At the heart of this site lies an isoleucine, a greasy side chain flanked by a histidine and a tryptophan. It belongs to our target, the DNA topology modulation protein FlaR from Bacillales, or possibly one domain of it. Every structure and outcome you will meet was computed, and none was tested at the bench.

Here is the target: MIGIIPNKIHIIGSVGSGKTTLARNLSSKLSIPYYELDNVVWKRHKSGDIRRTDEERDEYLDKIIRSDRWIIEGAHNHIWVFKSFQNADLIIFLDTPYMKRIIRIIKRFFLQKMGFEKANYTPTIKMLIKMFEWNAGFEKQSKPMILNMLRQDDIKFLILKDNSSTSWKL

And here is the starting nanobody: QVQLQESGGGLVEAGGSLRLSCLGSGLTVSKYTMGWFRQAPGKEREFVASISGGSGSTNYADSVKGRFTISRDNAKNTVYLQMSSLKPEDTAVYYCAGDVGPYSPVWGQGTQVTVSS

In silico complex, binder last:
Amino acid sequence: MIGIIPNKIHIIGSVGSGKTTLARNLSSKLSIPYYELDNVVWKRHKSGDIRRTDEERDEYLDKIIRSDRWIIEGAHNHIWVFKSFQNADLIIFLDTPYMKRIIRIIKRFFLQKMGFEKANYTPTIKMLIKMFEWNAGFEKQSKPMILNMLRQDDIKFLILKDNSSTSWKL
Amino acid sequence: QVQLQESGGGLVEAGGSLRLSCLGSGLTVSKYTMGWFRQAPGKEREFVASISGGSGSTNYADSVKGRFTISRDNAKNTVYLQMSSLKPEDTAVYYCAGDVGPYSPVWGQGTQVTVSS
């Protein structure tokens, strides 16, 4: 709300947080392209996704962050992502409540299983269990590191509890 | 099995220099993004420097830019952190890490650096 519209935004959030929806909505509102870190790591192919080499991945990220305006979303705990945090004008931590994330994961699983939604992953019970494990690991390990990073001076950030329009008025 | 072992820590006076080493076992360090992190007492682990796999492009935390240099020696499978103009606030356990797995880095055990005033 205060002042300047950011040009370079990084959105951090766990699976089920709604970070991709937020990224898409901000991209539309601000006319800034958005990028998912999963698509920086993986080349998407009909016959199966192909993981980029570290060199290809880093070059792709460098191309994005060197551009004038961008939105990146993802919560990877990898060393190579830190340059995105350092180049962002604004970091948004989408700290959606744990139970809300669980409900979204379950809802999406059933919608994908019934054919009402497109899946990035095969909608199996094993994948569902893995998503719960990723959420628990995020709360325990990733979230404290993110909060510590955001407390540093000079970092402009927002912490949001959901991806609704009332939570991210820029 | 992938292992990272740090060495070279110690006690040094403010304004001094120190070089940390990170020896990789079970991985080729030049293939992966490698980095240094540090953890001061009572604080969370923070990023210091990284060197990308392949190209060797580097990235530094603002607090260490111009004073610290990350490098690697591929023949020795070792990553280095050359620290100069050391300050008491650089006192921490320094950890080597590598982006080897799909979910989180592999970490070393850490080496203590203490900078006296």

Residues are numbered sequentially along each chain, without an antibody scheme. At the outset, the nanobody's Thr33, Phe37, Asp99 and Pro105 surrounded that isoleucine, the target's Ile79. Thr33 also hydrogen-bonded to the target's Arg57 and Asp58, while Tyr103 rested against its Trp134. Every mutation was made in the nanobody, on the running best, which began as this design.

## Position 103

The first variant changed tyrosine 103 to asparagine, and predicted binding was essentially unchanged. In CDR3, the tyrosine had leaned on the target's Trp134, whereas the asparagine only grazed its Asn77 and His78. The nanobody's Ser52 picked up a hydrogen bond to the target's Asp58. The ring apparently contributed little in this setting, and the starting design stayed.

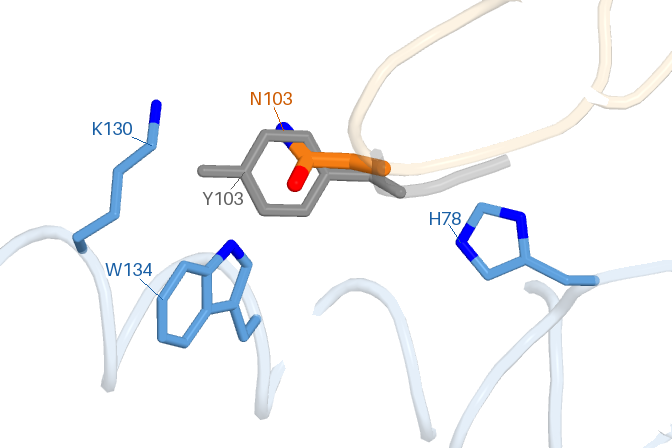
Tyrosine 103 to asparagine, with the old side chain in gray, the new one in orange, and the target's His78, Lys130 and Trp134 in blue. In every panel, a dashed line is a polar contact in that particular model; the text counts only contacts that most of the models share.

## Position 97

Mutating alanine 97 to phenylalanine was computed to be strongly unfavorable. The alanine, at the base of CDR3, had just brushed the target's Ile79. The phenylalanine pressed against it, but the whole pose moved. Although new contacts appeared, the nanobody's Thr33 lost its hold on the target's Asp58, Ile79 and Trp80. A hydrophobic partner sounds natural for an isoleucine, but this one was probably too big for the space.

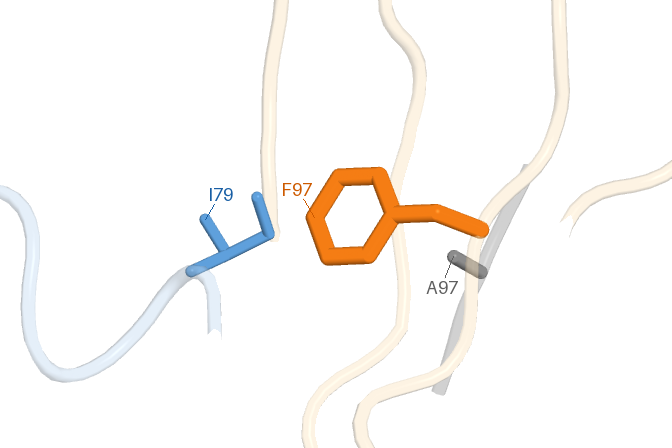
Alanine 97 to phenylalanine, beside the target's Ile79.

## Position 53

Glycine 53 to methionine brought a predicted loss. This CDR2 glycine had made only glancing contact with the target's Glu55 and Asp58. Methionine settled against the target's Asp54, while the bond from the nanobody's Thr33 to Asp58 disappeared. A nonpolar side chain likely had little to offer so acidic a surface, and it was not kept.

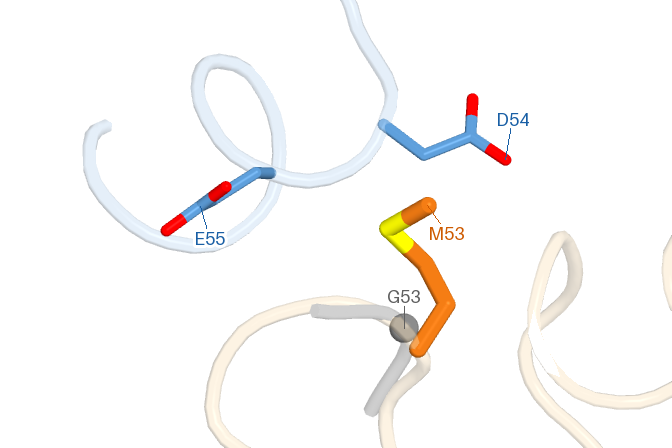
Glycine 53 to methionine, with the target's Asp54 and Glu55.

## Positions 57 and 104

Next came serine 57 to glycine together with serine 104 to glycine, a pair predicted to strengthen binding. Position 57, in CDR2, had no lasting target contact before or after. In CDR3, Ser104 had hardly reached the target's His78, but Gly104 hydrogen-bonded to it through the backbone.

Elsewhere, the nanobody's Glu44 and Arg45 engaged the target's Arg151 and Gln152, and Ser52 replaced Thr33 as the hydrogen-bond partner of the target's Asp58. Glycine permits backbone shapes that other residues resist, which may have helped the loops settle, though neither mutation can be credited alone. This variant became the running best.

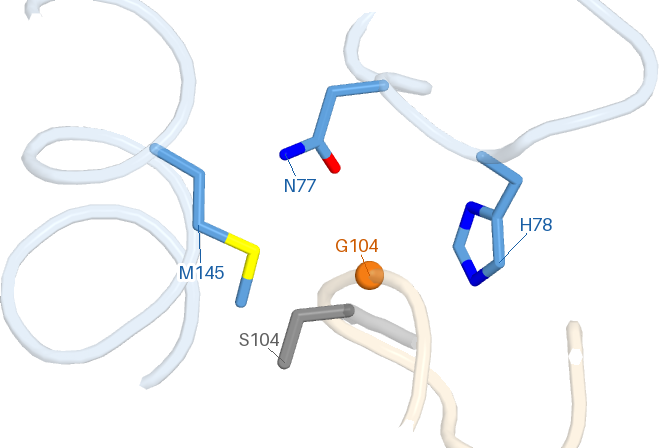
Serine 104 to glycine near the target's Asn77, His78 and Met145, with the old binder laid onto the new pose.

## Positions 32 and 103

Combining tyrosine 32 to phenylalanine with tyrosine 103 to arginine made predicted binding much weaker. Either ring at CDR1 position 32 only skimmed the target's Asp54. In the running best, however, Tyr103 now lay along a target helix, against Trp134, Gly137 and Gln141. Its hydroxyl bonded to the backbone of Glu133, and its own backbone to Ser142.

Arginine retained only the Trp134 contact, and framework contacts were reshuffled. Position 103 is the likelier culprit, but the mutations were not separated, and both were dropped.

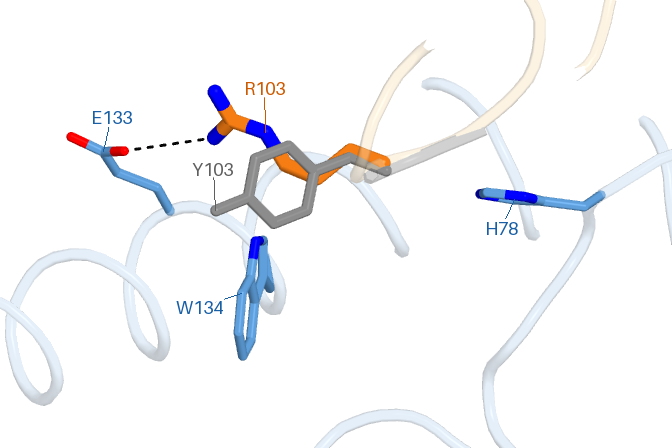
Tyrosine 103 to arginine near the target's His78, Glu133 and Trp134, with the old binder laid onto the new pose.

## Positions 100 and 103

Valine 100 to glycine, paired with tyrosine 103 to asparagine, gave a large predicted loss. Neither residue at position 100 held a consistent contact. Asn103 gave up the tyrosine's seat on the helix and scarcely met the target's Asn77 and Gln141. The nanobody's Gly104 and Pro105 also let go of the target's His78. Losing the ring, perhaps with extra flexibility from the glycine, may have unsettled CDR3.

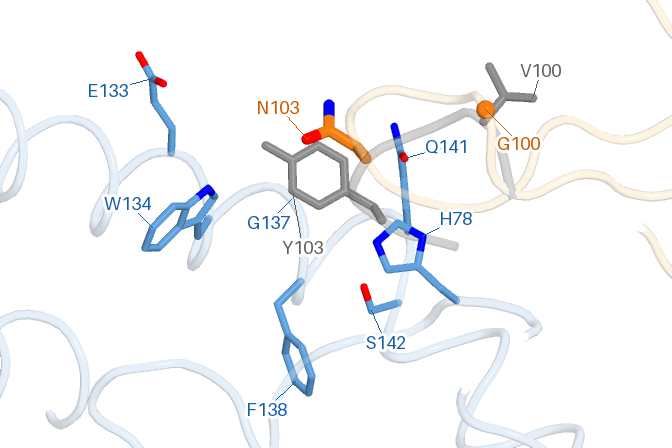
Tyrosine 103 to asparagine and valine 100 to glycine, with the target's His78, Glu133, Trp134, Gly137, Phe138, Gln141 and Ser142.

## Position 55

Serine 55 to threonine was computed to be roughly neutral. Both of these small hydroxyl-bearing residues sat in CDR2 against the target's Glu55. The extra methyl group added no new interaction, and the serine remained.

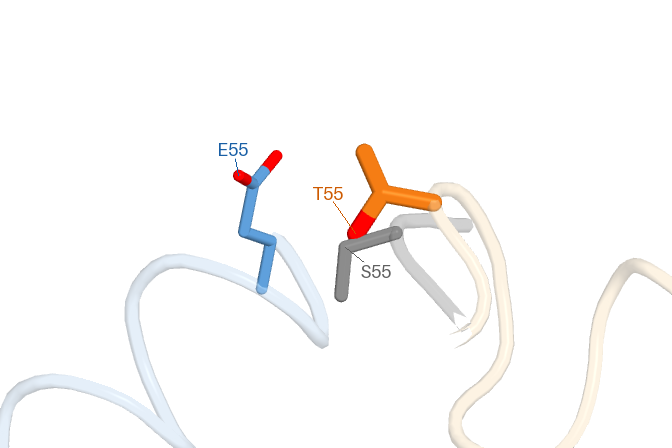
Serine 55 to threonine, next to the target's Glu55.

## Position 53 again

Changing glycine 53 to arginine was expected to enhance affinity. Where the glycine had only brushed the target's Asp54 and Glu55, arginine lay against Asp54 and formed a salt bridge with it. The nanobody's Glu44 and Ser55 lost contact with the target's Asn148 and Glu55, respectively.

Recall that methionine, on an earlier background, had also reached Asp54, with a predicted loss. The comparison suggests that complementary charge mattered more than reach. Arg53 joined the two glycines in the running best.

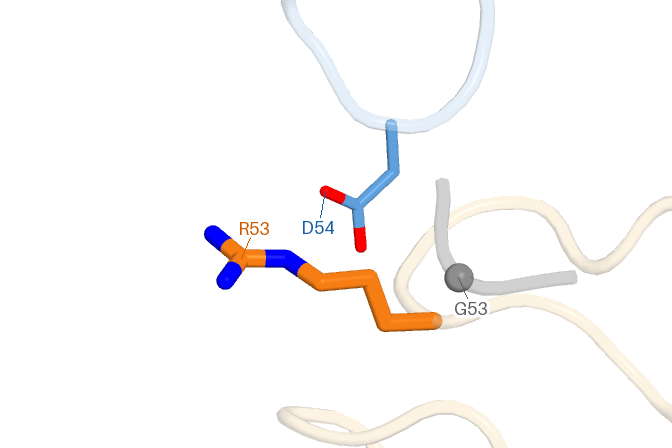
Glycine 53 to arginine, with the target's Asp54.

## Position 103 revisited

Tyrosine 103 to asparagine, now made alone on this background, was predicted to weaken binding greatly. The asparagine kept the contacts with the target's Gly137, Gln141 and Ser142, and bonded to the backbone of Phe138, but it lost Trp134 and Glu133. Farther away, new contacts formed, while the nanobody's Phe47 left the target's Phe82 and Gln86.

This very mutation had been neutral in the starting design. The tyrosine seems to have become valuable once it lay fully along the helix, so a position's tolerance can change as a design evolves. Tyr103 stayed.

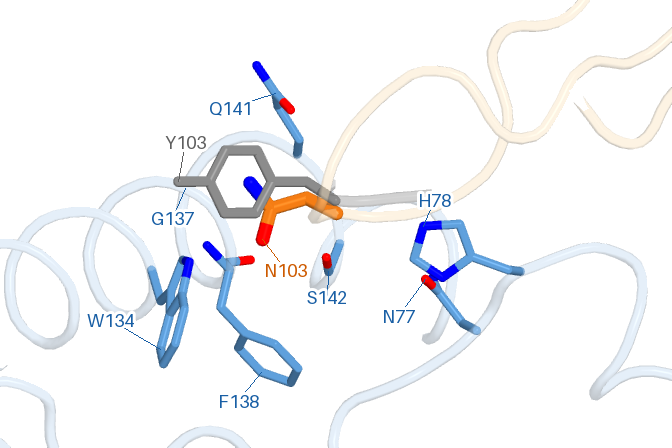
Tyrosine 103 to asparagine, with the target's Asn77, His78, Trp134, Gly137, Phe138, Gln141 and Ser142.

## Position 33

Threonine 33 to tyrosine produced a predicted gain. By now this CDR1 threonine rested only on the target's Ile79. Tyrosine spanned Asp54, Asp58, Ile79 and Trp80, and hydrogen-bonded to Asp58, a bond the nanobody's Ser52 gave up. A ring tipped with a hydroxyl plausibly suited this border between hydrophobic and acidic surface.

In the framework, Gln39 bonded to the target's Gln152, Arg45 met its Phe82, and Phe47 moved its side chain onto its Lys83. Tyr33 was carried forward in the new running best.

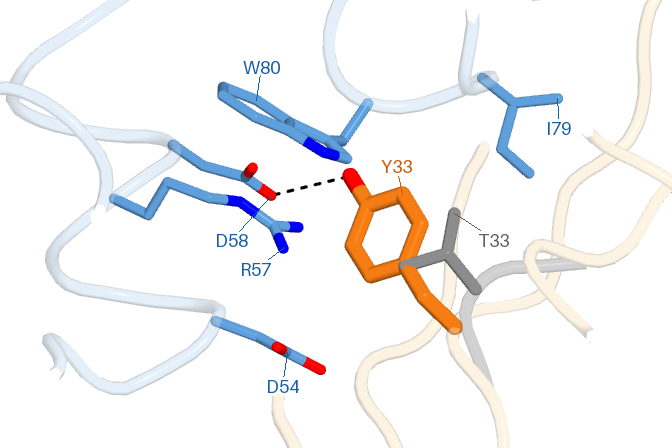
Threonine 33 to tyrosine, among the target's Asp54, Arg57, Asp58, Ile79 and Trp80.

## Position 101

With glycine 101 to aspartate, predicted binding stayed about level. Both residues bonded to the target's His78 through the CDR3 backbone, which may explain why the side chain mattered little. The nanobody's Pro102 gained a backbone bond to His78, while its Gln39 lost the bond to the target's Gln152. The glycine was retained.

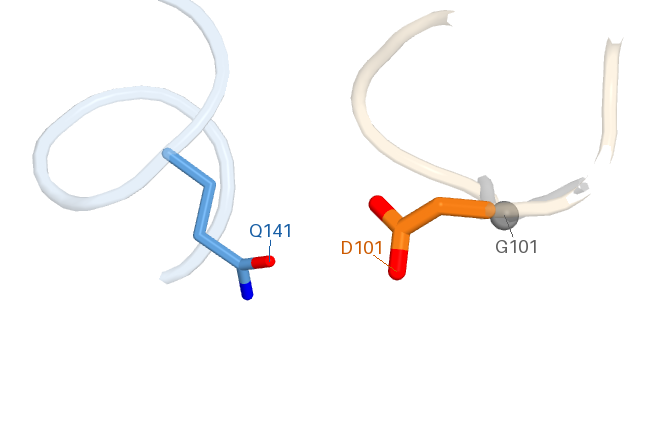
Glycine 101 to aspartate, with the target's Gln141.

## Position 97 again

Alanine 97 to lysine was expected to reduce affinity sharply. The alanine had by now nestled against the target's Ile79. With lysine, the complex could not be placed reliably, so there are no new contacts to interpret. Burying a long, charged side chain there would presumably be costly, and together with the phenylalanine result this points to a tight space.

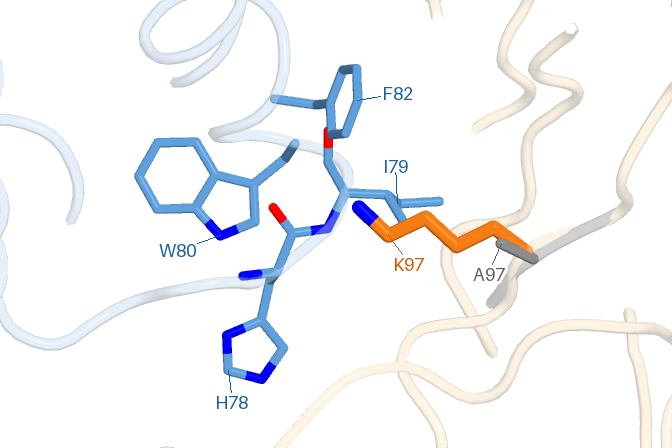
Alanine 97 to lysine near the target's His78, Ile79, Trp80 and Phe82, with the variant laid onto the earlier design's pose.

## Position 35

Glycine 35 to serine was computed to be unfavorable. At the end of CDR1, the glycine had been only just within reach of the target's Ile79, and serine pressed on it. The framework found some new contacts, but Gln39 and Arg45 lost the target's Gln152, and Arg45 also left its Phe82. Even a small polar addition may have crowded the isoleucine, and it was discarded.

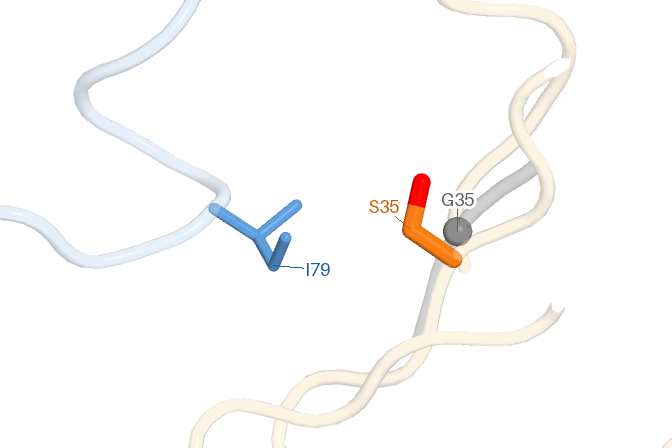
Glycine 35 to serine, beside the target's Ile79.

## Positions 33 and 104

For tyrosine 33 to asparagine with glycine 104 to asparagine, predicted binding was far weaker. Asn33 made only faint contacts with the target's Asp54, Arg57, Ile79 and Trp80, and lacked the bond to Asp58. Asn104 exchanged the backbone bond to the target's His78 for bonds to Asn77 and Ser142, and lay against Met145.

CDR3 gained other contacts too, but the nanobody's Arg45 and Phe47 came away from the target's Phe82, Lys83 and Gln86. Losing the ring probably hurt, given its earlier predicted benefit, although the blame cannot be apportioned.

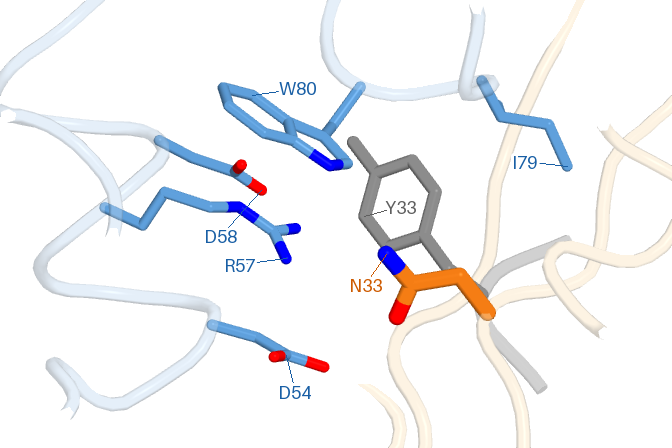
Tyrosine 33 to asparagine, with the target's Asp54, Arg57, Asp58, Ile79 and Trp80.

## Position 99

Aspartate 99 to leucine was computed to be highly unfavorable. This CDR3 aspartate had rested on the target's His78 and Ile79 and hydrogen-bonded to the backbone of Ile79 and Trp80. The leucine variant yielded no trustworthy pose, so the explanation is tentative. A carboxylate can accept bonds from backbone amides at the start of a helix, and leucine, though similar in shape, cannot.

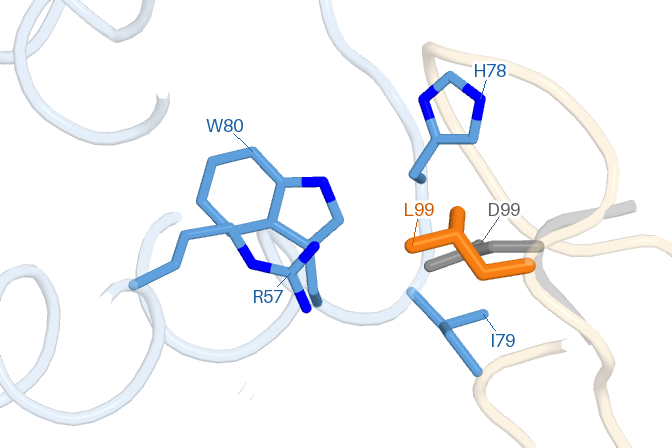
Aspartate 99 to leucine near the target's Arg57, His78, Ile79 and Trp80, with the variant laid onto the earlier design's pose.

## Position 59

Asparagine 59 to serine made no appreciable difference to predicted binding. The CDR2 asparagine had hydrogen-bonded to the target's Lys83, which the shorter serine hardly reached. The bond from the nanobody's Gln39 to the target's Gln152 also vanished. Both bonds appeared dispensable, but the running best stood.

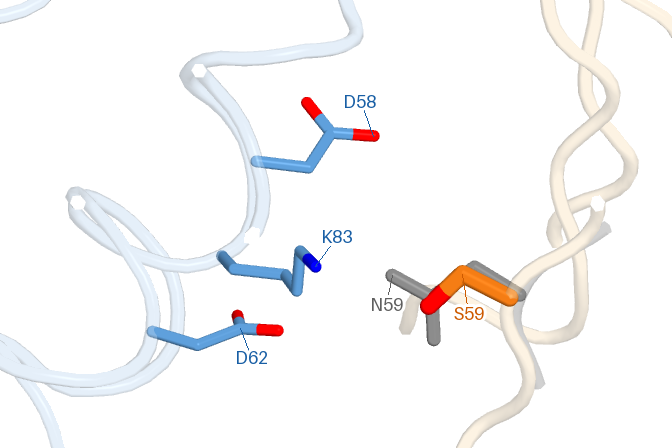
Asparagine 59 to serine, with the target's Asp58, Asp62 and Lys83.

## What this target wants

The best design overall carried threonine 33 to tyrosine, glycine 53 to arginine, serine 57 to glycine and serine 104 to glycine. Its predicted binding was much stronger than the starting design's, and its interface was modelled with confidence.

Here is its sequence: QVQLQESGGGLVEAGGSLRLSCLGSGLTVSKYYMGWFRQAPGKEREFVASISRGSGGTNYADSVKGRFTISRDNAKNTVYLQMSSLKPEDTAVYYCAGDVGPYGPVWGQGTQVTVSS

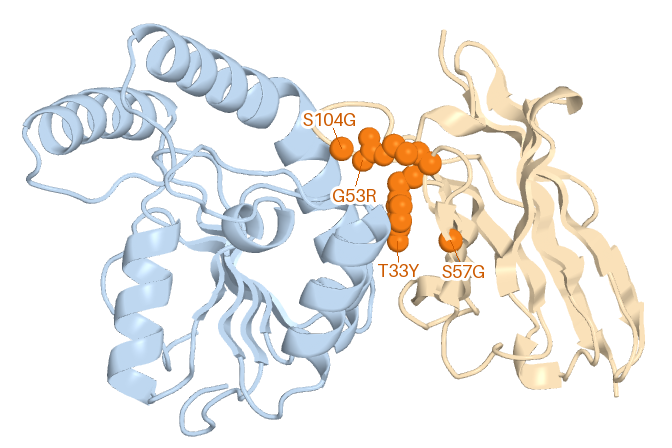
The whole final complex, with the target in pale blue, the binder in pale orange, and the side chains that differ from the start as orange spheres.

So what should you take away? The predictions favored enclosing the target's Ile79 without crowding it. The nanobody's Phe37, Pro105 and Trp107 supplied hydrophobic walls, with small Gly35 and Ala97 leaving room. Asp99 bonded to the target's backbone at Ile79 and Trp80, and the CDR3 backbone at Gly101 and Gly104 held its His78.

Around that core, the predictions favored a tyrosine at nanobody position 33, linking the hydrophobic patch to the target's Asp58, and another at 103, along the helix bearing Trp134. At 53 they favored arginine facing the target's Asp54, despite the like charges of its nearby Arg51 and Arg57. Glycines at 57 and 104 were favored as a pair, while positions 55, 59 and 101 tolerated the substitutions tried.

They argued against added bulk at 35 or 97, a nonpolar side chain at 53 or 99, and giving up either tyrosine once it was well seated.